# Designing a nanobody against a Leptospira RRM domain-containing protein

The target, an RRM domain-containing protein from Leptospira: MFKEGEYLFATQEGVTEEELRTLFGEYEIIKLSPLIVRDRSFLLVVKNDPGLAAMENKVSAFGRIRYIERNQILQKYKTKP

The starting nanobody, numbered sequentially along its chain: QVQLQESGGGLVQAGGSLRLSCAASGNISSSDVMGWYRQAPGKEREFVAGIILTLTSYADSVKGRFTISRDNAKNTVYLQMNSLKPEDTAVYYCAAFVDSDNTLYWGQGTQVTVSS

Co-folded model of the target and the binder:
């Protein structure tokens, strides 16, 4: 289960916050904050969520994002009945 | 709704240069992401370079040798490829992610062959 409009992503070296706000700005950023600085990972919260497929396509077209995924509620640790 | 047409591919000797062009038609703006990918026979398609507004991005394998640029008046993106190596041989595809319809568009591809 995933939080609406929330993504976890990580960048390649040298990507600035200004560049990230440019890349994701169309979606109306509510929050962009570092999670693990040494990993260059971030929490992104947007108001106008295009969905994971669109988000993956956008970051793939730009290419400086190592991964992007939906922010999971802790249910990931409760897999397999 | 968006069409991409690559041009500029061909056969070139190692160490040589080529310039690829990708003309976009349809509803696209400078704030949409455009980029280049390539696919060699038997390999997965891989990212080469991307551009949004004035921001550029490159795969590590091409940094310092390839330059992406955009002419907004012509809705055209370019890939200047210098110091070409045989491992750069591939079909090069232009791609555009258009925010207005959340769609990733692809061109037909142009062959680049680098002989040693």
């Amino acid at each position: 289960m995933f939080k609406e409009g929330e993504y976890l992503f990580a960048t390649q070296e040298g990507v600035t916050e200004e560049e990230l706000r440019t890349l994701f700005g169309e979606y109306e950023i509510i929050k962009l904050s570092p999670l693990i600085v040494r990993d260059r990972s971030f929490l992104l919260v947007v108001k106008n969520d295009p969905g994971l497929a669109a988000m993956e396509n956008k970051v793939s077209a730009f290419g400086r994002i190592r991964y992007i995924e939906r922010n999971q509620i802790l249910q990931k640790y409760k897999t397999k009945p | 709704q968006v069409q991409l047409q690559e041009s500029g591919g061909g056969l070139v000797q190692a160490g040589g240069s080529l310039r690829l062009s990708c003309a976009a038609s349809g509803n696209i703006s400078s704030s949409d992401v455009m980029g280049w990918y390539r696919q060699a026979p038997g390999k997965e398609r891989e990212f080469v370079a991307g551009i949004i507004l004035t921001l550029t991005s490159y795969a590590d394998s091409v940094k310092g040798r390839f330059t992406i640029s955009r002419d907004n008046a012509k809705n055209t993106v370019y890939l200047q490829m210098n110091s070409l190596k045989p491992e750069d041989t591939a079909v090069y595809y232009c791609a555009a992610f258009v925010d207005s319809d959340n769609t990733l568009y692809w061109g037909q591809g142009t062959q680049v062959t680098v002989s040693s």

All the structures and binding effects that follow were computed rather than measured, and they may be mistaken.

## 1. G35R+F97V

Let's begin with the nanobody's G35, in CDR1, which grazed target A61, and F97, in CDR3, which lay against target A54, N57 and K58. With G35R+F97V, predicted binding was much weaker, and no reliable pose emerged. Arginine may have crowded a tight spot, or valine may have covered too little of the target's helix.

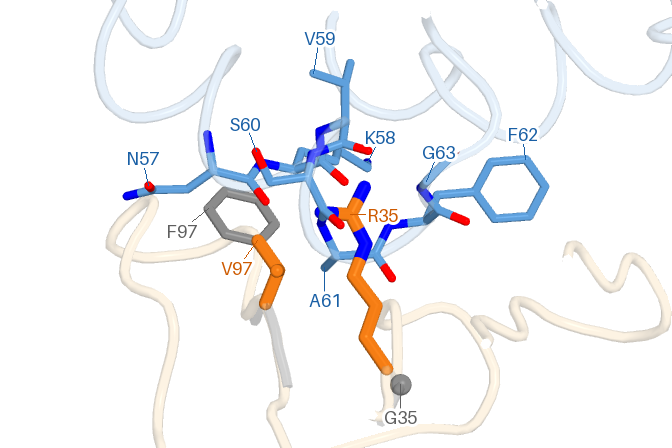
G35R+F97V laid onto the earlier pose near target N57, K58 and A61, with old side chains gray, new ones orange and target residues blue. In every panel, a dashed line is a polar contact in that particular model; a bond that most other predictions lack is treated as absent in the text.

## 2. G50E+L55I

In CDR2, G50 brushed target A61 and F62, while L55 rested on E19, T22 and F62. The mutant G50E+L55I was a far poorer predicted binder. Its placement was uncertain, though a charge beside that nonpolar pair could plausibly be costly.

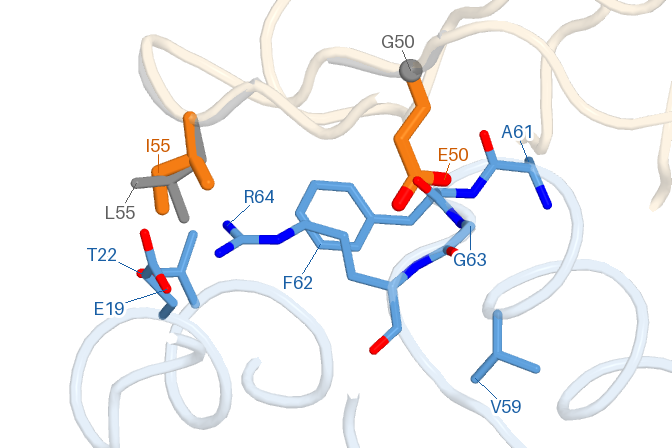
G50E+L55I laid onto the earlier pose near target E19, T22, A61 and F62.

## 3. F97L+D99F

Next came F97L+D99F in CDR3. F97 covered target A54, N57 and K58, and D99 formed a salt bridge with K58 while sitting against the like-charged E26. Predicted binding became far weaker, with no dependable pose. Phenylalanine cannot make that salt bridge, but losing the ring at 97 may also have mattered.

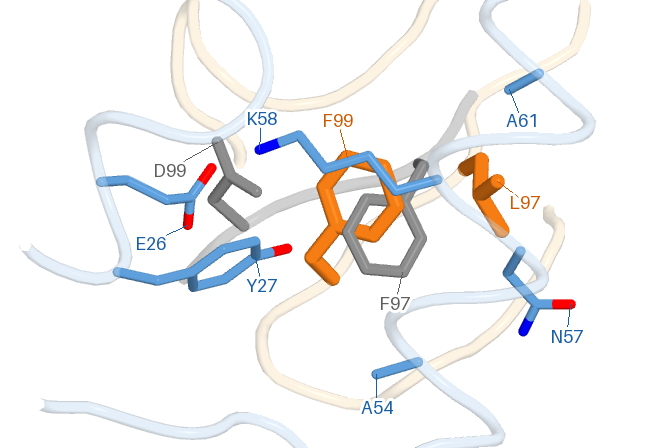
F97L+D99F with target E26, Y27, N57 and K58.

## 4. G35K+L53V

G35K+L53V changed two marginal contacts, G35 with target A61 and CDR2's L53 with target T22. This was a much poorer predicted binder, and it could not be placed with confidence. A long, charged residue at 35 was again a suspect, though again it had company.

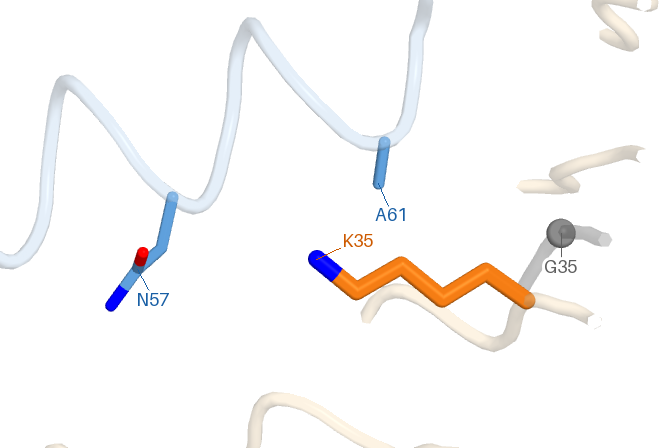
G35K beside target N57 and A61.

## 5. T56I+L104I

T56, in CDR2, only skimmed target R64, and L104, in CDR3, leaned on target N57. Predicted binding was weaker for T56I+L104I. Without a trustworthy pose, the contacts offered no explanation.

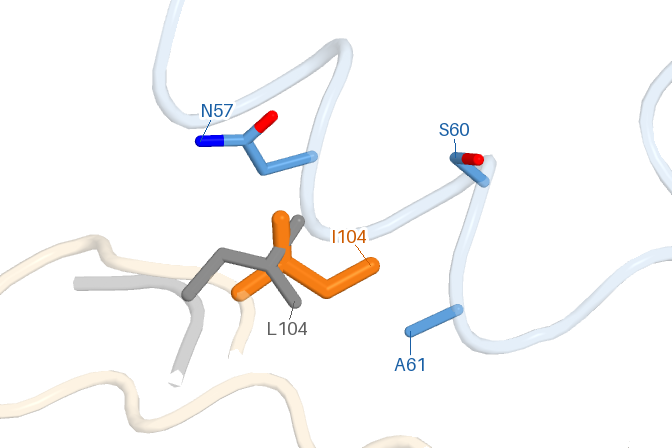
L104I near target N57, S60 and A61.

## 6. S31K+N102G

Now consider S31K+N102G. S31, in CDR1, had no consistent partner, and N102, in CDR3, touched target A54. The mutant was a better predicted binder and became the template, the design on which later substitutions were made.

K31 lay against target E26 and formed a salt bridge with it. G102 made a backbone hydrogen bond to target N57, and the nanobody's D99 gained contact with target Y27. Charge pairing and glycine's backbone freedom may both have helped.

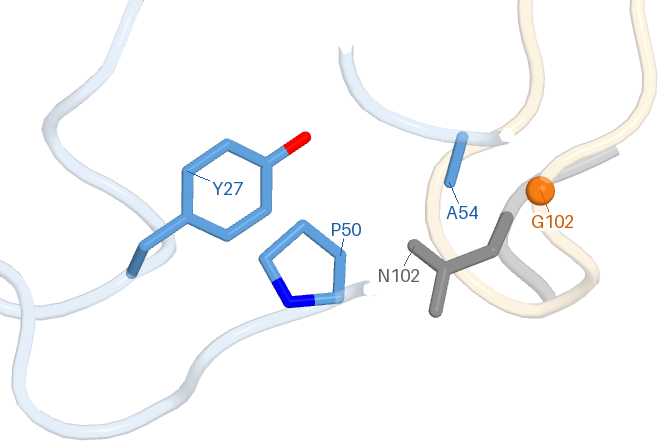
N102G with target Y27, P50 and A54.

## 7. G35S+D99E

In this template, G35 had no steady contact, while D99 touched and hydrogen-bonded to target Y27 and paired with K58. G35S+D99E made predicted binding stronger, so both substitutions were carried forward.

S35 hydrogen-bonded to the backbone of target A61. E99 kept the aspartate's interactions and also lay against E26, although the nanobody's V33 and I52 lost contact with target F62. Serine probably fitted a small polar space, and glutamate's extra reach may have positioned its charge better.

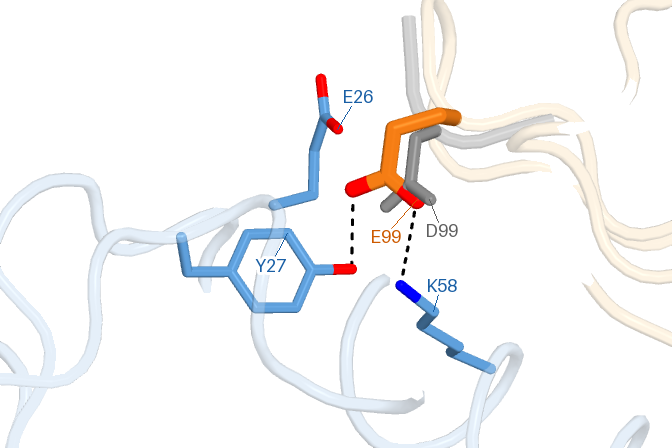
D99E among target E26, Y27 and K58.

## 8. E99D+G102N

E99D+G102N restored two starting residues. E99 had engaged target E26, Y27 and K58, and G102 had bonded through its backbone to N57. The result was a poorer predicted binder.

D99 still bonded to Y27 and K58, but its charge sat close to E26. N102 returned to target A54 without the backbone bond. So at least one of E99 and G102 appeared to contribute.

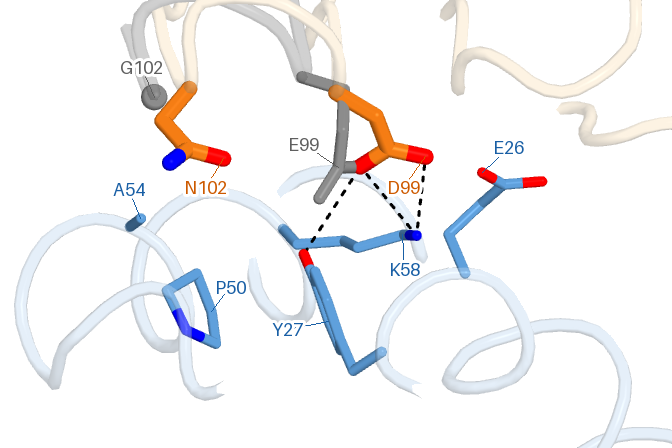
E99D+G102N near target E26, Y27, A54 and K58.

## 9. S57Q+E99K

The nanobody's S57, in CDR2, touched target F62 and R64 and hydrogen-bonded to the F62 backbone, while E99 paired with target K58. Under S57Q+E99K, predicted binding was far weaker and the pose unreliable. Facing K58 with another positive charge was a likely cause, although glutamine could have contributed.

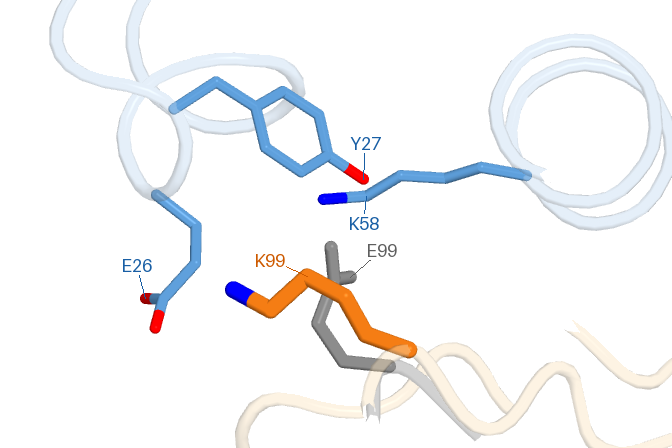
E99K laid onto the earlier pose beside target E26, Y27 and K58.

## 10. T56E

T56E altered a CDR2 residue that here just brushed target E19. Predicted binding was essentially unchanged, and the template kept its threonine. Glutamate made equally slight contact, suggesting that this position was too peripheral for the charge to matter.

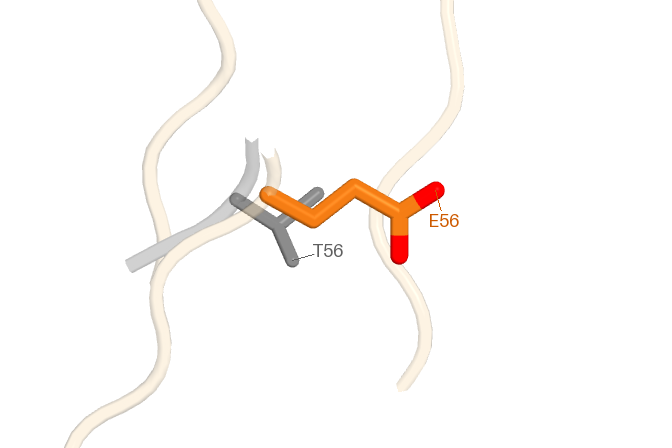
T56E, with no target residue close enough to be drawn.

## 11. S35M+G102Y

S35 hydrogen-bonded to the backbone of target A61, and G102 used its own backbone to bond to N57. S35M+G102Y gave a much poorer predicted binder.

M35 touched A61 but lost the hydrogen bond. Y102 kept its backbone bond and reached target P50 and A54, while the nanobody's L104 lost contact with N57. Added bulk at either site may have disturbed the fit.

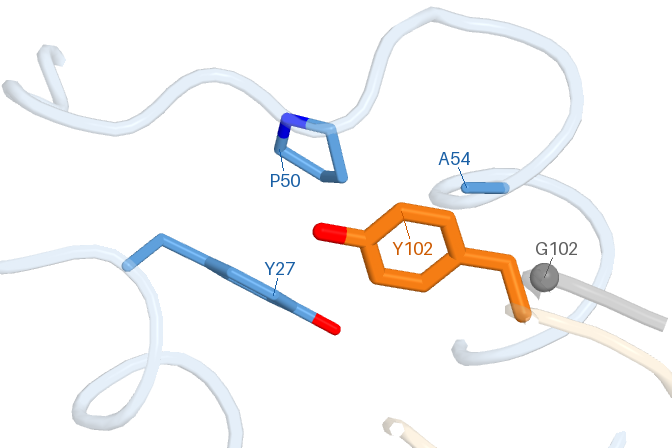
G102Y with target Y27, P50 and A54.

## 12. L53H+E99R

L53H+E99R replaced a leucine at the fringe of target T22 and the glutamate that engaged E26, Y27 and K58. Predicted binding was much weaker, and no convincing pose was found. Arginine might have repelled K58, but histidine's share could not be separated.

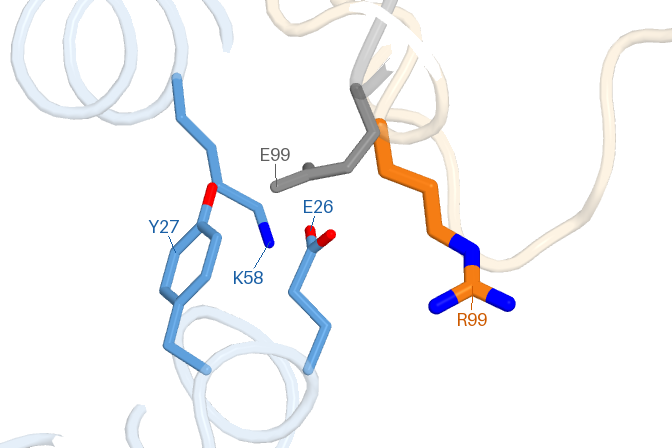
E99R near target E26, Y27 and K58.

## 13. E99W

What about position 99 alone? E99W exchanged the partner of target Y27 and K58 for a large aromatic residue. It was a far poorer predicted binder. W99 retained contact only with target E26, and the nanobody's K31 lost its salt bridge to that residue. Bulk apparently could not replace the polar network.

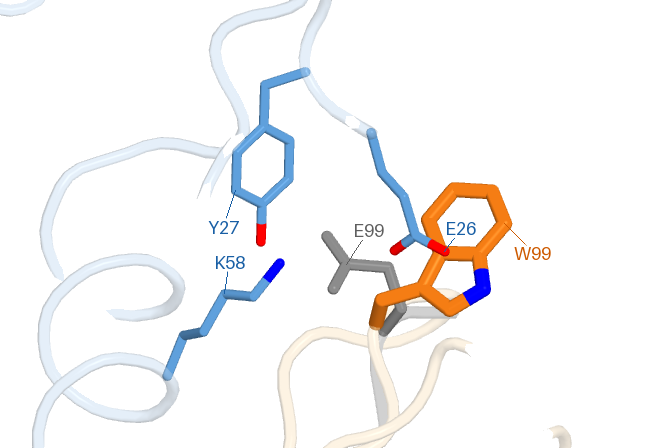
E99W beside target E26, Y27 and K58.

## 14. S57V

With S57V, the substitution fell on the serine that touched target F62 and R64 and bonded to the F62 backbone. Predicted binding was stronger, and this mutant became the template.

V57 gave up the hydrogen bond but stayed against both residues. Its nonpolar branches probably suited the phenylalanine ring and the arginine's aliphatic stem. A hydrogen bond can be worth little when water offers an equally good one.

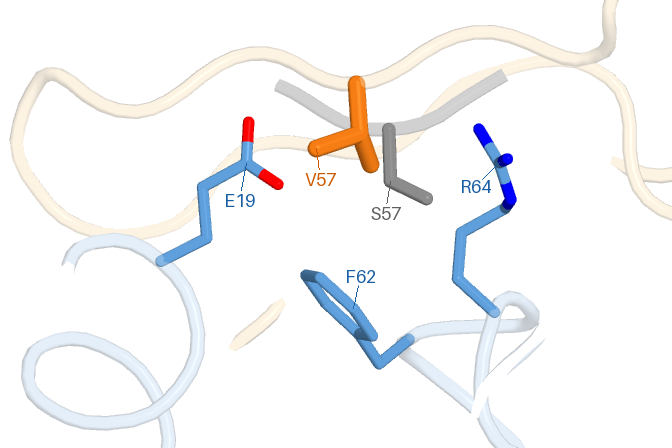
S57V with target E19, F62 and R64.

## 15. E99T

E99T put a short, neutral residue in place of the glutamate that reached target Y27 and K58. Much weaker predicted binding followed. T99 touched and hydrogen-bonded to target E26, but the links to Y27 and K58 vanished, as did the salt bridge from the nanobody's K31. Polarity alone seemed insufficient.

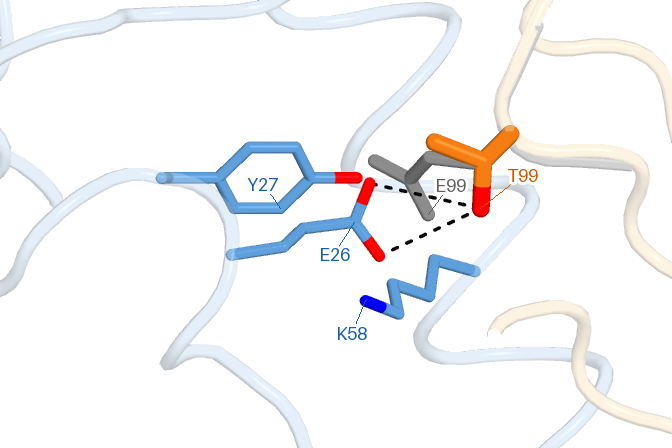
E99T among target E26, Y27 and K58.

## 16. L55F+T103S

L55 rested on target E19 and T22, and T103, in CDR3, grazed N57. L55F+T103S was a poorer predicted binder.

F55 kept T22 but traded E19 for E18, while S103 remained marginal. The nanobody's I52 gained contact with target T22, and V57 with E19. The larger ring may have shifted CDR2, though these contacts did not clearly explain the loss.

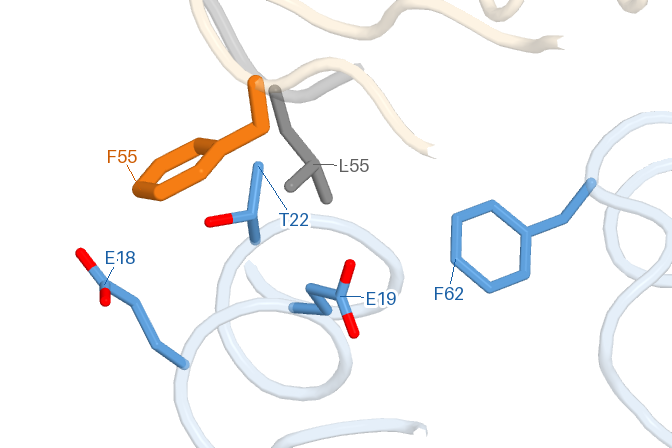
L55F near target E18, E19, T22 and F62.

## 17. E99K

Here E99K was made by itself, reversing the charge that paired with target K58 beside E26 and Y27. Predicted binding was far weaker, with no credible pose. Although lysine might have paired with E26, this result, along with the tryptophan and threonine mutants, suggested that the position needed an acid for K58.

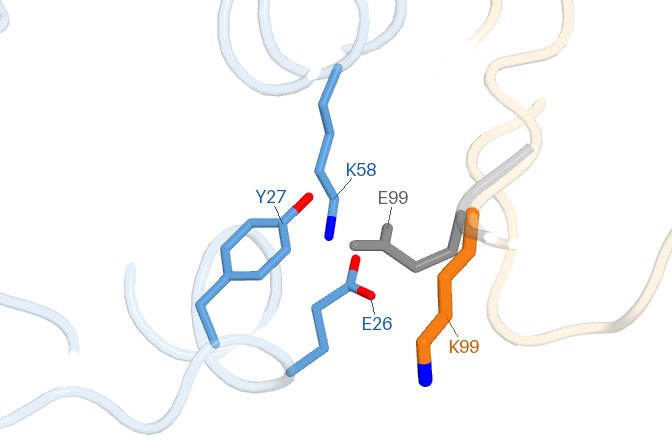
E99K with target E26, Y27 and K58.

## 18. L104Y

L104 now sat against both N57 and A61 of the target. Substituting it in L104Y produced a much poorer predicted binder whose position was uncertain. The rigid tyrosine ring may have been too large for the space against the helix.

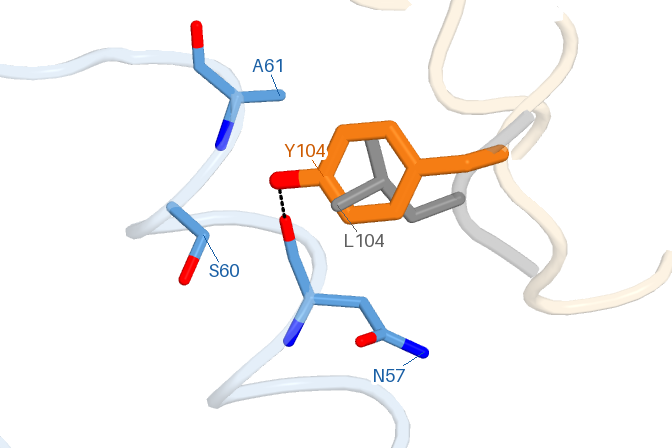
L104Y beside target N57, S60 and A61.

## 19. I52E+L104S

I52E+L104S changed a CDR2 residue lightly touching target T22, L23 and K58, together with the leucine against N57 and A61. Predicted binding was much weaker, and the pose could not be trusted. Glutamate may have been partly buried, or serine may have left a gap.

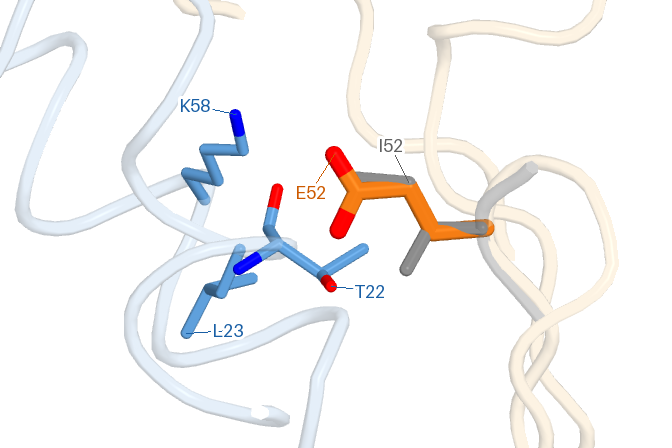
I52E laid onto the earlier pose near target T22, L23 and K58.

## What this target favors

The best design was mutant 14, which carried S31K+G35S+S57V+D99E+N102G. It was a far better predicted binder than the starting nanobody, with a confidently modelled interface.

Its sequence: QVQLQESGGGLVQAGGSLRLSCAASGNISSKDVMSWYRQAPGKEREFVAGIILTLTVYADSVKGRFTISRDNAKNTVYLQMNSLKPEDTAVYYCAAFVESDGTLYWGQGTQVTVSS

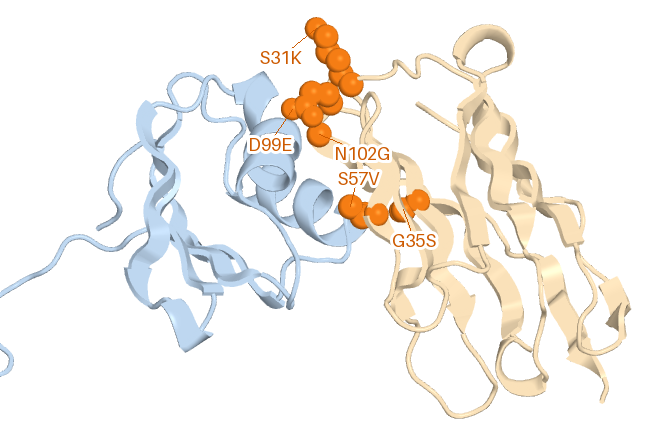
The final complex, with the target pale blue, the nanobody pale orange and side chains that differ from the start as orange spheres.

So what should we take away? The predictions favored complementary charges around target E26, Y27 and K58: lysine at nanobody position 31 for E26, and glutamate at 99 for Y27 and K58. Position 99 had the clearest evidence, since tryptophan, threonine and lysine each made predicted binding much weaker on their own.

Along the target's A54 to A61 stretch, they favored a small hydrogen-bonding serine at 35, glycine at 102, leucine at 104 and the original phenylalanine at 97. Around target F62 and R64, they favored compact, nonpolar valine at 57, while leucine at 55 covered target E19 and T22. The nanobody's V33, Y37, F47 and Y58 also supported the modelled interface but were never varied.

Beyond keeping the acid at 99, the predictions argued against tyrosine at 104. More tentatively, because those substitutions came in pairs, they disfavored long side chains at 35, acids at 50 or 52, and smaller residues at 97.